Shaping a nanobody against holo-[acyl-carrier-protein] synthase

An arginine, offering both a positive charge and a long flank to pack against, is the landmark of this site on holo-[acyl-carrier-protein] synthase from Clostridia. Our binder is a nanobody of 115 residues. All structures here are computed, and every verdict on binding comes from assessing those modelled interfaces, with nothing measured.

Target sequence: MIYGIGVDTTSVSRIEKSMKSDSFMRRVFGADELCMFEKKNYSAETVAANFAAKEALSKALGCGIMGFSLCEAQALRGENGVPYYKLSGKLEETIKEKKLRCLLSLTHEGGFATAFAVLEEEEN

Starting nanobody: QVQLQESGGGLVQAGGSLRLSCAVSGITVSTYDMYWYRQAPGKQRELVAIIFDDGGTFYADSAKGRFTISRDNTKNTVYLQMDNLKPEDTAVYYCNAEVDDEQYWGQGTQVTVSS

Backbone model:
């Protein structure tokens, strides 16, 4: 059963400007994300996609969850570049308590990055 | 006890300006990252702006150089200056603080932009 969905589109150029702020990078992104960005030479498209992923997840959570630290929702890449969420902190506790699975899809086009999040109820 | 209280909302014509205020007690605003979110009728809550503890800022695409987040440390207050307002900016605007893994929210202030 689908609990919620969220979509966010983020301007790559706006993110590129924000990337010049150490506070933006340190406060918005988690350690695993920063490590991934370094390996990708801080591609603004990758950073924008990861930011969009956090916003998409926030939207998918809806009015049942007021908010979370953006760095608690890390967007990483697995086998064959398939994106996924790695959750931590209070966000992780809430997702586990609600028995949800978080799914993620990402795309880049025309100077924008788009993230699509699906929250799915786990079967016992 | 951390408390946030928004004010400054109201009805304004398209092209107009408003300044929202978020009065904060229980913490010092310069010590924490402060956020503005908004939620339009029938839509999900979305981030508008961040002011970080070092004074750096971030703006969501929806703000598009029209909004400015700031703070006054002597009044312990965070502001959102909104210029060139459009009907799509109609929403309840929320102030938010993250303090030691806890999220604190105000009750929101309504902004209505008429055409």
């Amino acid at each position: 059963m689908i609990y919620g969905i969220g979509v966010d589109t983020t301007s790559v150029s706006r993110i590129e400007k924000s990337m010049k702020s150490d506070s933006f990078m340190r406060r918005v992104f988690g350690a695993d994300e920063l490590c991934m960005f370094e390996k990708k030479n801080y591609s603004a498209e990758t950073v924008a996609a990861n930011f969009a992923a956090k916003e998409a997840l926030s939207k998918a959570l809806g009015c049942g969850i007021m908010g979370f630290s953006l760095c608690e929702a890390q967007a990483l890449r697995g086998e064959n570049g398939v994106p996924y969420y790695k959750l931590s902190g209070k966000l992780e506790e809430t997702i586990k308590e609600k028995k949800l699975r978080c799914l993620l899809s990402l795309t880049h086009e025309g100077g924008f990055a788009t993230a699509f999040a699906v929250l799915e109820e786990e079967e016992n | 006890q951390v408390q946030l209280q928004e004010s400054g909302g109201g009805l304004v014509q398209a092209g107009g300006s408003l300044r929202l205020s978020c009065a904060v007690s229980g913490i010092t605003v310069s010590t924490y990252d402060m956020y503005w979110y908004r939620q339009a009728p029938g839509k999900q809550r979305e981030l508008v702006a961040i002011i970080f503890d070092d004074g750096g800022t971030f703006y969501a695409d929806s703000a598009k150089g029209r909004f400015t987040i700031s703070r006054d440390n002597t009044k312990n207050t965070v502001y959102l200056q909104m210029d060139n307002l459009k009907p799509e900016d109609t929403a309840v605007y929320y102030c938010n603080a993250e303090v030691d893994d806890e999220q604190y929210w105000g009750q929101g202030t309504q902004v209505t932009v008429s055409s």

Numbering runs sequentially along each chain, with no antibody scheme. The arginine is target Arg27, which pairs with binder Asp33 in CDR1 and Asp53 in CDR2. The rest of CDR2 reaches the neighbouring helical surface, while CDR3 and part of the framework meet the target loop from Met66 to Ser69. Each mutant is compared with the parent sequence, meaning the best design so far.

What does G56S + F58Y + D101E do? In the binder's CDR2, Gly56 has no steady contact, while Phe58 rests against target Ile15, Ser18, Phe24 and Phe51. Binder Asp101, in CDR3, lies near the like-charged target Glu72.

Prediction: The effect is neutral, and the parent sequence stays. Ser56 gains a hydrogen bond to target Ser21, Tyr58 keeps only Ile15 and Phe51, and Glu101 still faces Glu72. Gains and losses may cancel.

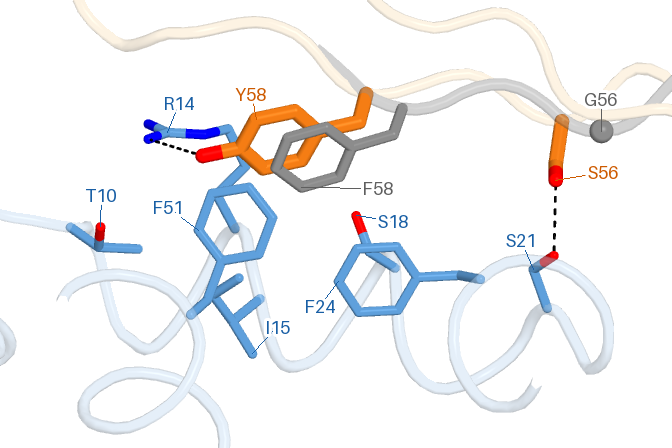
F58Y and G56S near target Ile15, Ser21 and Phe51, with old side chains gray, new ones orange and target residues blue. Here and below, any dashes link polar atoms that lie close in one sampled model; a bond that most other predictions lack is treated as absent in the text.

How does F52Y + D54L + Q103D fare? In CDR2, binder Phe52 lies against target Ser23, Phe24, Arg27 and Val28, and Asp54 hydrogen-bonds to Ser23. In CDR3, Gln103 rests on target Gly67 and Phe68.

Prediction: The effect is strongly negative, with no reliable docking. Leucine cannot make the Ser23 bond, and the other changes bring a hydroxyl and a charge to packing surfaces, so any of them could be responsible.

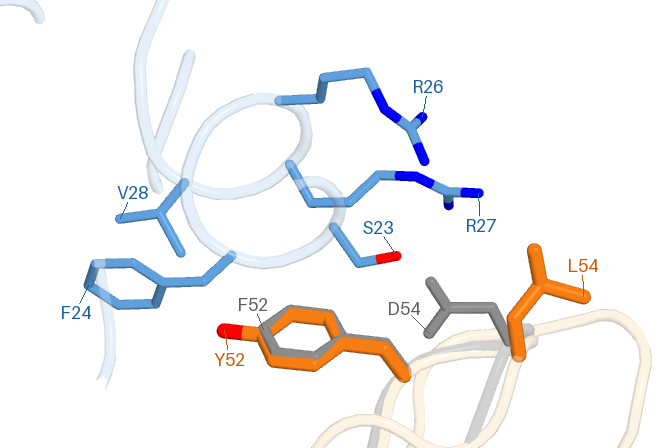
F52Y and D54L laid onto the parent's pose, near target Ser23, Phe24 and Arg27.

What about D33Y + D53Q + Q103L? Binder Asp33 and Asp53 form salt bridges with target Arg27, and Gln103 sits against the target's Gly67 and Phe68.

Prediction: A large negative effect follows, and the nanobody has no convincing placement. Removing both acids from Arg27 is a plausible cause, though Leu103 may contribute.

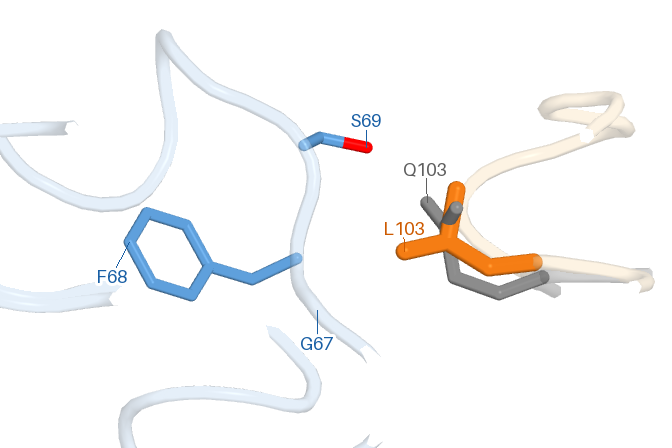
Q103L beside target Gly67, Phe68 and Ser69.

What happens with F58I alone? The binder's ring here touches target Ile15, Ser18, Phe24 and Phe51.

Prediction: The effect is negative, and the pose becomes uncertain. Isoleucine is also hydrophobic, so its branched shape is probably a poor substitute for a flat ring against the target's phenylalanines.

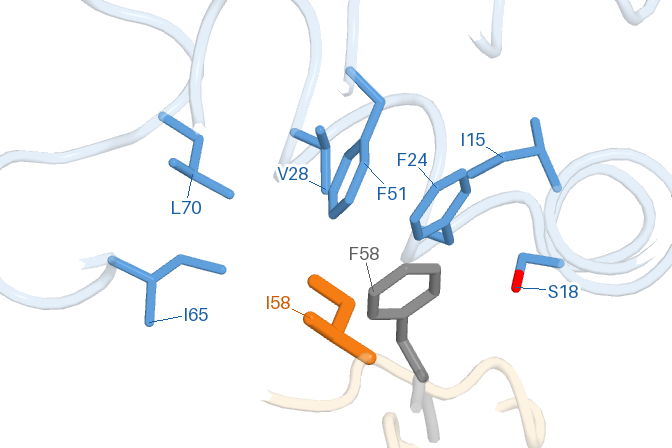
F58I among target Ile15, Ser18, Phe24 and Phe51.

Where does E98L + D100G + Q103D lead? All lie in the binder's CDR3: Glu98 hydrogen-bonds to target Ser69, Asp100 has no steady partner, and Gln103 covers target Gly67 and Phe68.

Prediction: No dependable pose emerges, and the effect is strongly negative. A lost hydrogen bond, a looser loop or a charge beside Phe68 could each matter. Q103D has appeared in another failed mutant, but never alone.

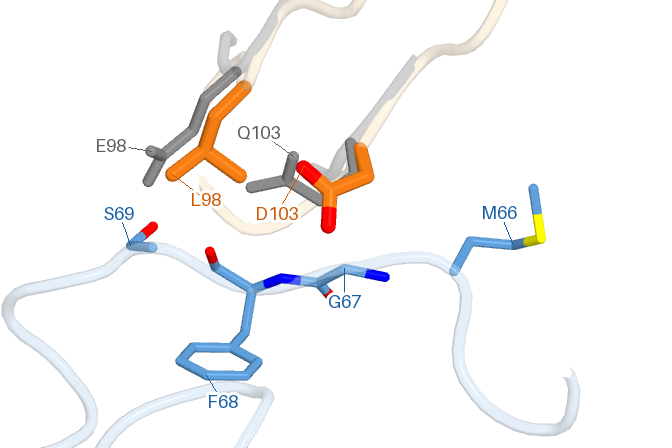
Q103D and E98L laid onto the parent's pose, along target Met66 to Ser69.

What does E98H do by itself? Binder Glu98 both leans on target Ser69 and hydrogen-bonds to it.

Prediction: The effect is neutral, so the change is not kept. His98 still touches Ser69 without the hydrogen bond, suggesting that neither this bond nor the negative charge is essential.

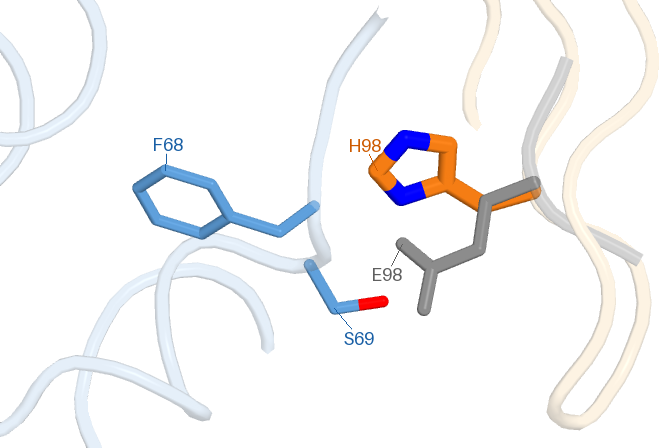
E98H next to target Phe68 and Ser69.

How does D53E + Y59D + D101G compare? Binder Asp53 pairs with target Arg27, Tyr59 in CDR2 grazes target Arg14, and Asp101 sits close to target Glu72.

Prediction: The effect is positive, and this mutant becomes the parent sequence. Glu53 has no steady contact, Asp59 still only grazes Arg14, and Gly101 brushes target Ser69 and Lys90. Binder Glu102 now packs against its salt-bridge partner, Lys90. Relief of the repulsion with Glu72 is a reasonable explanation, but no change is tested separately.

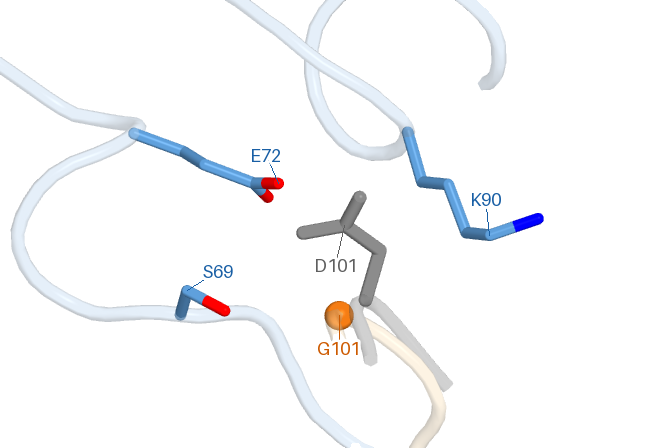
D101G near target Ser69, Glu72 and Lys90.

What is the result of F52L? Binder Phe52 spans target Ser23, Phe24, Arg27 and Val28.

Prediction: Here the effect is negative. Leu52 holds on to the others but no longer reaches Val28, so the larger ring probably fills this patch better.

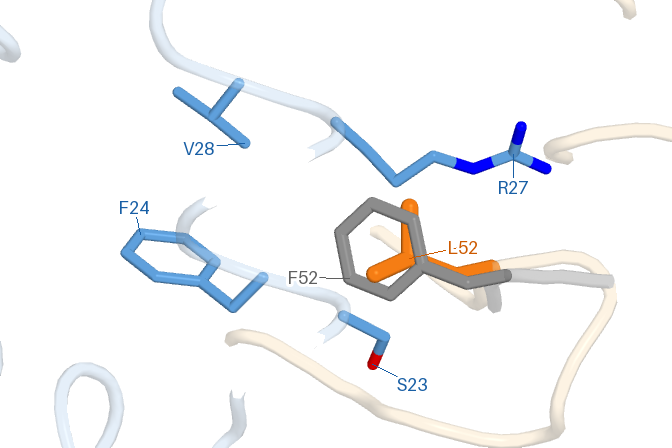
F52L against target Ser23, Phe24, Arg27 and Val28.

And I50V? Binder Ile50, in CDR2, makes only glancing contact with target Val28 and Leu70.

Prediction: The effect is strongly negative. Val50 has no steady target contact, and binder Glu98 and Glu102 lose their packing on target Ser69 and Lys90. Meanwhile, binder Tyr37 meets target Met66 and Glu53 pairs with Arg27. The missing methyl group may let the interface shift, though the contacts hardly explain so large a loss.

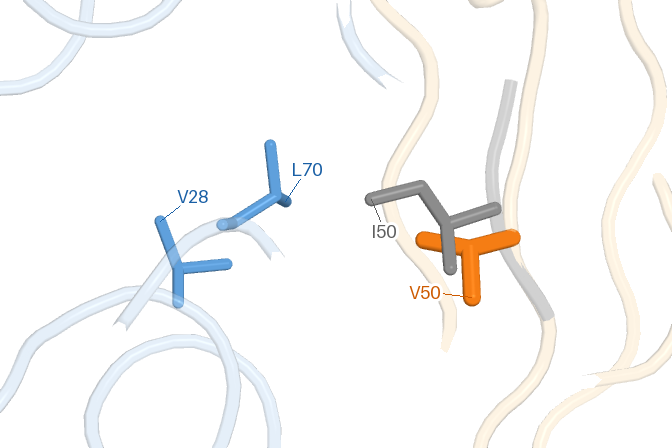
I50V facing target Val28 and Leu70.

What does Q103W bring? Binder Gln103 lies on target Gly67 and Phe68.

Prediction: It is neutral in effect and is not carried forward. Trp103 extends to target Met66, and binder Glu53 bridges to Arg27, but Glu98 and Glu102 stop packing against target Ser69 and Lys90. The larger ring seems to trade some contacts for others.

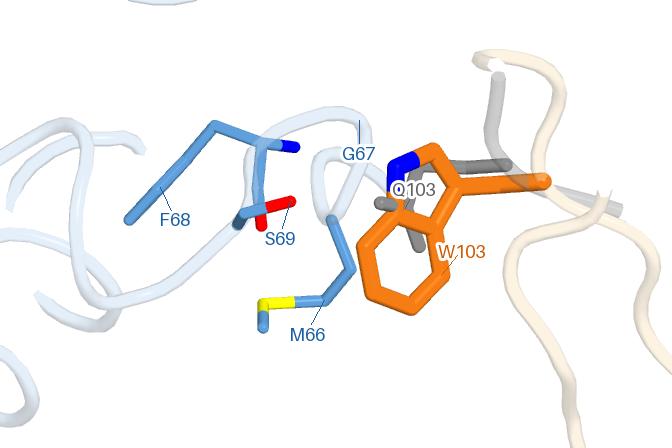
Q103W along target Met66, Gly67 and Phe68.

How does F52Y + F58A + D59Y turn out? Binder Phe52 and Phe58 both touch target Phe24, with the former also on Val28 and the latter on Phe51. Binder Asp59 brushes target Arg14.

Prediction: The effect is strongly negative, leaving no trustworthy pose. Alanine removes the ring at 58, a likely cost given F58I, but the other changes cannot be cleared.

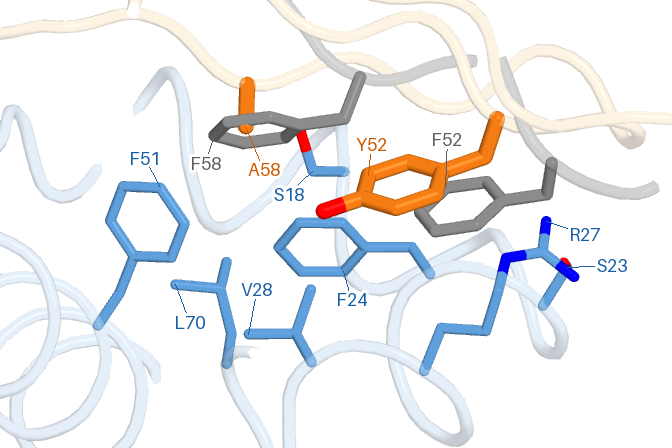
F52Y and F58A near target Phe24, Arg27, Val28 and Phe51.

What follows from E102N? Binder Glu102, in CDR3, lies against target Lys90 and forms a salt bridge with it.

Prediction: The effect is neutral, and the parent sequence stands. Asn102 hydrogen-bonds to Lys90 instead, so an uncharged polar partner appears to serve about as well.

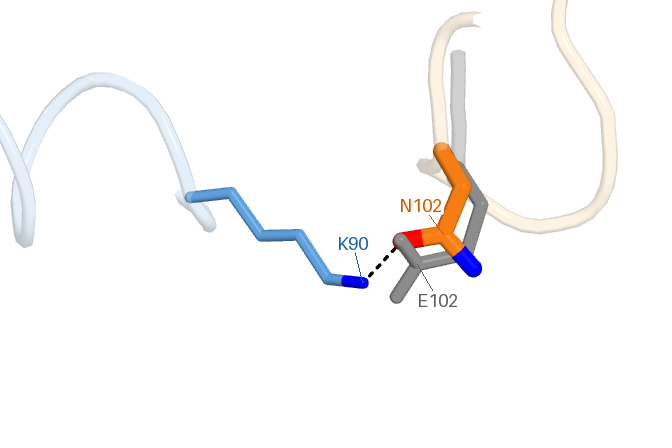
E102N beside target Lys90.

What about F58H? Binder Phe58 sits among target Ile15, Ser18, Phe24 and Phe51.

Prediction: A positive effect makes this the new parent sequence. His58 gives up Ile15, keeps the other contacts and adds a hydrogen bond to Ser18. Elsewhere, binder Glu53 pairs with target Arg27, while Glu102 loses its packing on Lys90. Histidine probably suits this spot by offering a flat face to the phenylalanines and a polar edge to the serine.

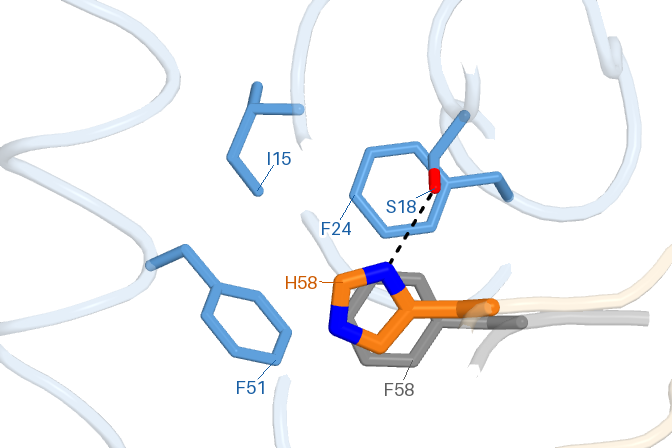
F58H among target Ile15, Ser18, Phe24 and Phe51.

How does H58K behave? Binder His58 hydrogen-bonds to target Ser18 and rests on Phe24 and Phe51.

Prediction: The effect is large and negative. Lys58 touches the same residues but loses the hydrogen bond. Binder Leu47 also leaves target Phe51, although Asp59 gains a salt bridge with target Arg14. A flexible, charged chain is probably ill suited to this largely nonpolar patch.

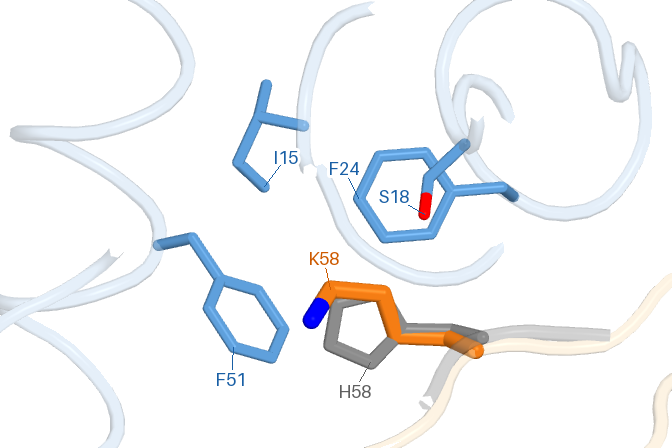
H58K near target Ser18, Phe24 and Phe51.

What does E98D do? Binder Glu98 contacts target Ser69 through packing and a hydrogen bond.

Prediction: The effect is positive, and Asp98 joins the parent sequence. Its contacts are the same, so they do not explain the gain. Perhaps the shorter side chain gives up less freedom in holding its position.

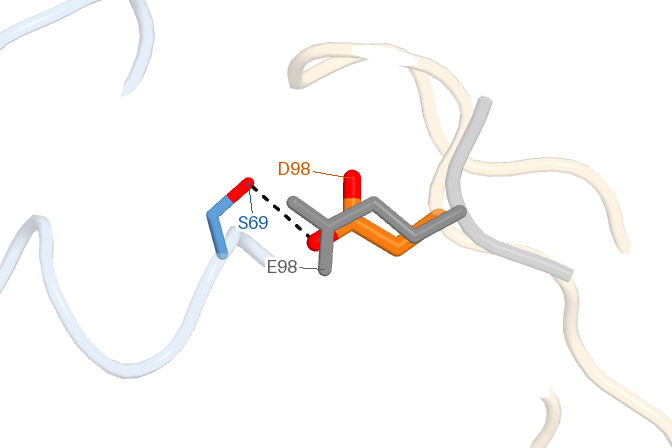
E98D beside target Ser69.

Where does F52R + T57I + G101Y land? Binder Phe52 covers target Ser23, Phe24, Arg27 and Val28. Thr57 in CDR2 skims target Ser18, and Gly101 skims Ser69 and Lys90.

Prediction: The model finds no reliable arrangement, and the effect is strongly negative. Arg52 would bring a positive charge beside target Arg27, though added bulk at 57 or 101 may also interfere.

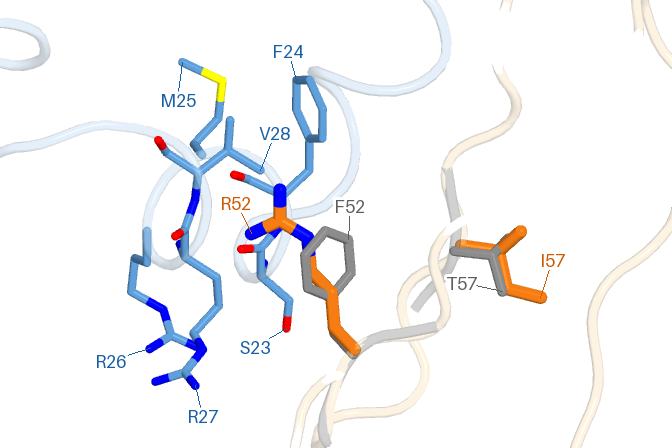
F52R and T57I laid onto the parent's pose, near target Phe24, Arg27 and Val28.

What comes of F52D + D98P + G101A? Binder Phe52 packs into the patch around target Phe24, Asp98 bonds to target Ser69, and Gly101 lightly touches Ser69 and Lys90.

Prediction: The effect is strongly negative, with the docking unresolved. Aspartate could in principle pair with Arg27, but it cannot replace a ring's packing. Proline and alanine may also distort CDR3, so the cause remains open.

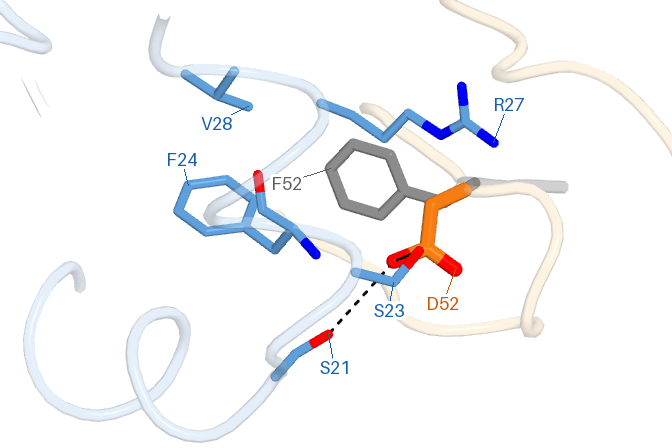
F52D near target Ser23, Phe24, Arg27 and Val28.

How does F52L + D59I + D100P fare? Binder Phe52 reaches from target Ser23 and Phe24 to Arg27 and Val28. Binder Asp59 and Asp100 just graze target Arg14 and Lys90, respectively.

Prediction: This mutant has a large negative effect. Leu52 keeps only Ser23 and Phe24, Ile59 still grazes Arg14, and Pro100 has no steady contact. Binder His58 loses its packing on target Ser18, and new contacts elsewhere, such as binder Ile50 on target Phe51, do not compensate. F52L was negative alone in an earlier parent, so it probably accounts for part of the loss.

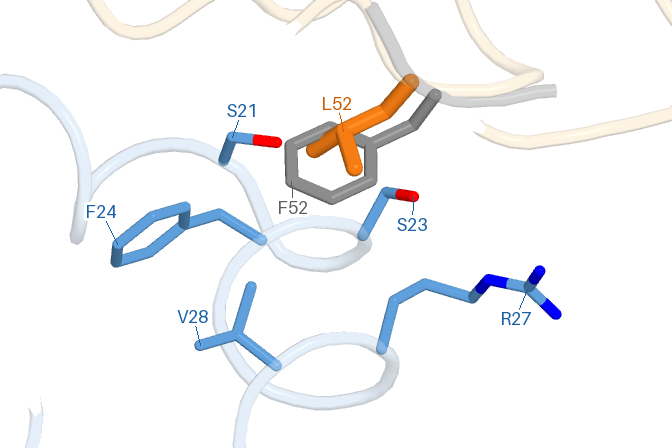
F52L near target Ser23, Phe24, Arg27 and Val28.

The best design overall carries D53E + F58H + Y59D + E98D + D101G. Its modelled interface is confident, and its predicted binding is far better than that of the starting nanobody.

Final sequence: QVQLQESGGGLVQAGGSLRLSCAVSGITVSTYDMYWYRQAPGKQRELVAIIFEDGGTHDADSAKGRFTISRDNTKNTVYLQMDNLKPEDTAVYYCNADVDGEQYWGQGTQVTVSS

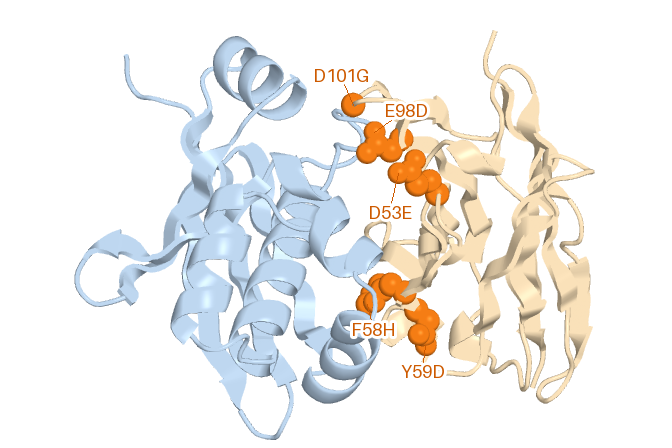
The whole final complex, with the target pale blue, the binder pale orange and side chains that differ from the start as orange spheres.

What does this target want from a binder? The predictions favor flat rings in CDR2 around target Phe24: phenylalanine at binder position 52, reaching Val28, and histidine at 58, lying on Phe51 and bonding to Ser18. They also favor isoleucine at 50, despite its light contact. In CDR3 they prefer aspartate at 98 for target Ser69, and accept glutamate or asparagine at 102 and glutamine or tryptophan at 103. Glycine at 101, in place of an acid near target Glu72, is favored only as part of a set with Glu53 and Asp59.

The favored model also keeps binder Asp33 on target Arg27 and Asp54 on Ser23. From the framework, Gln44 bonds to the backbone of target Ile5 and Lys59, Leu47 rests on Phe51 and Glu55, Asp61 pairs with Arg14, and Trp105 holds Met66. None of these is varied alone, so their individual worth is unknown.

The predictions argue against shrinking binder position 50, losing the ring at 52, or placing isoleucine or lysine at 58. More tentatively, they discourage removing both acids near target Arg27 or putting aspartate at binder position 103.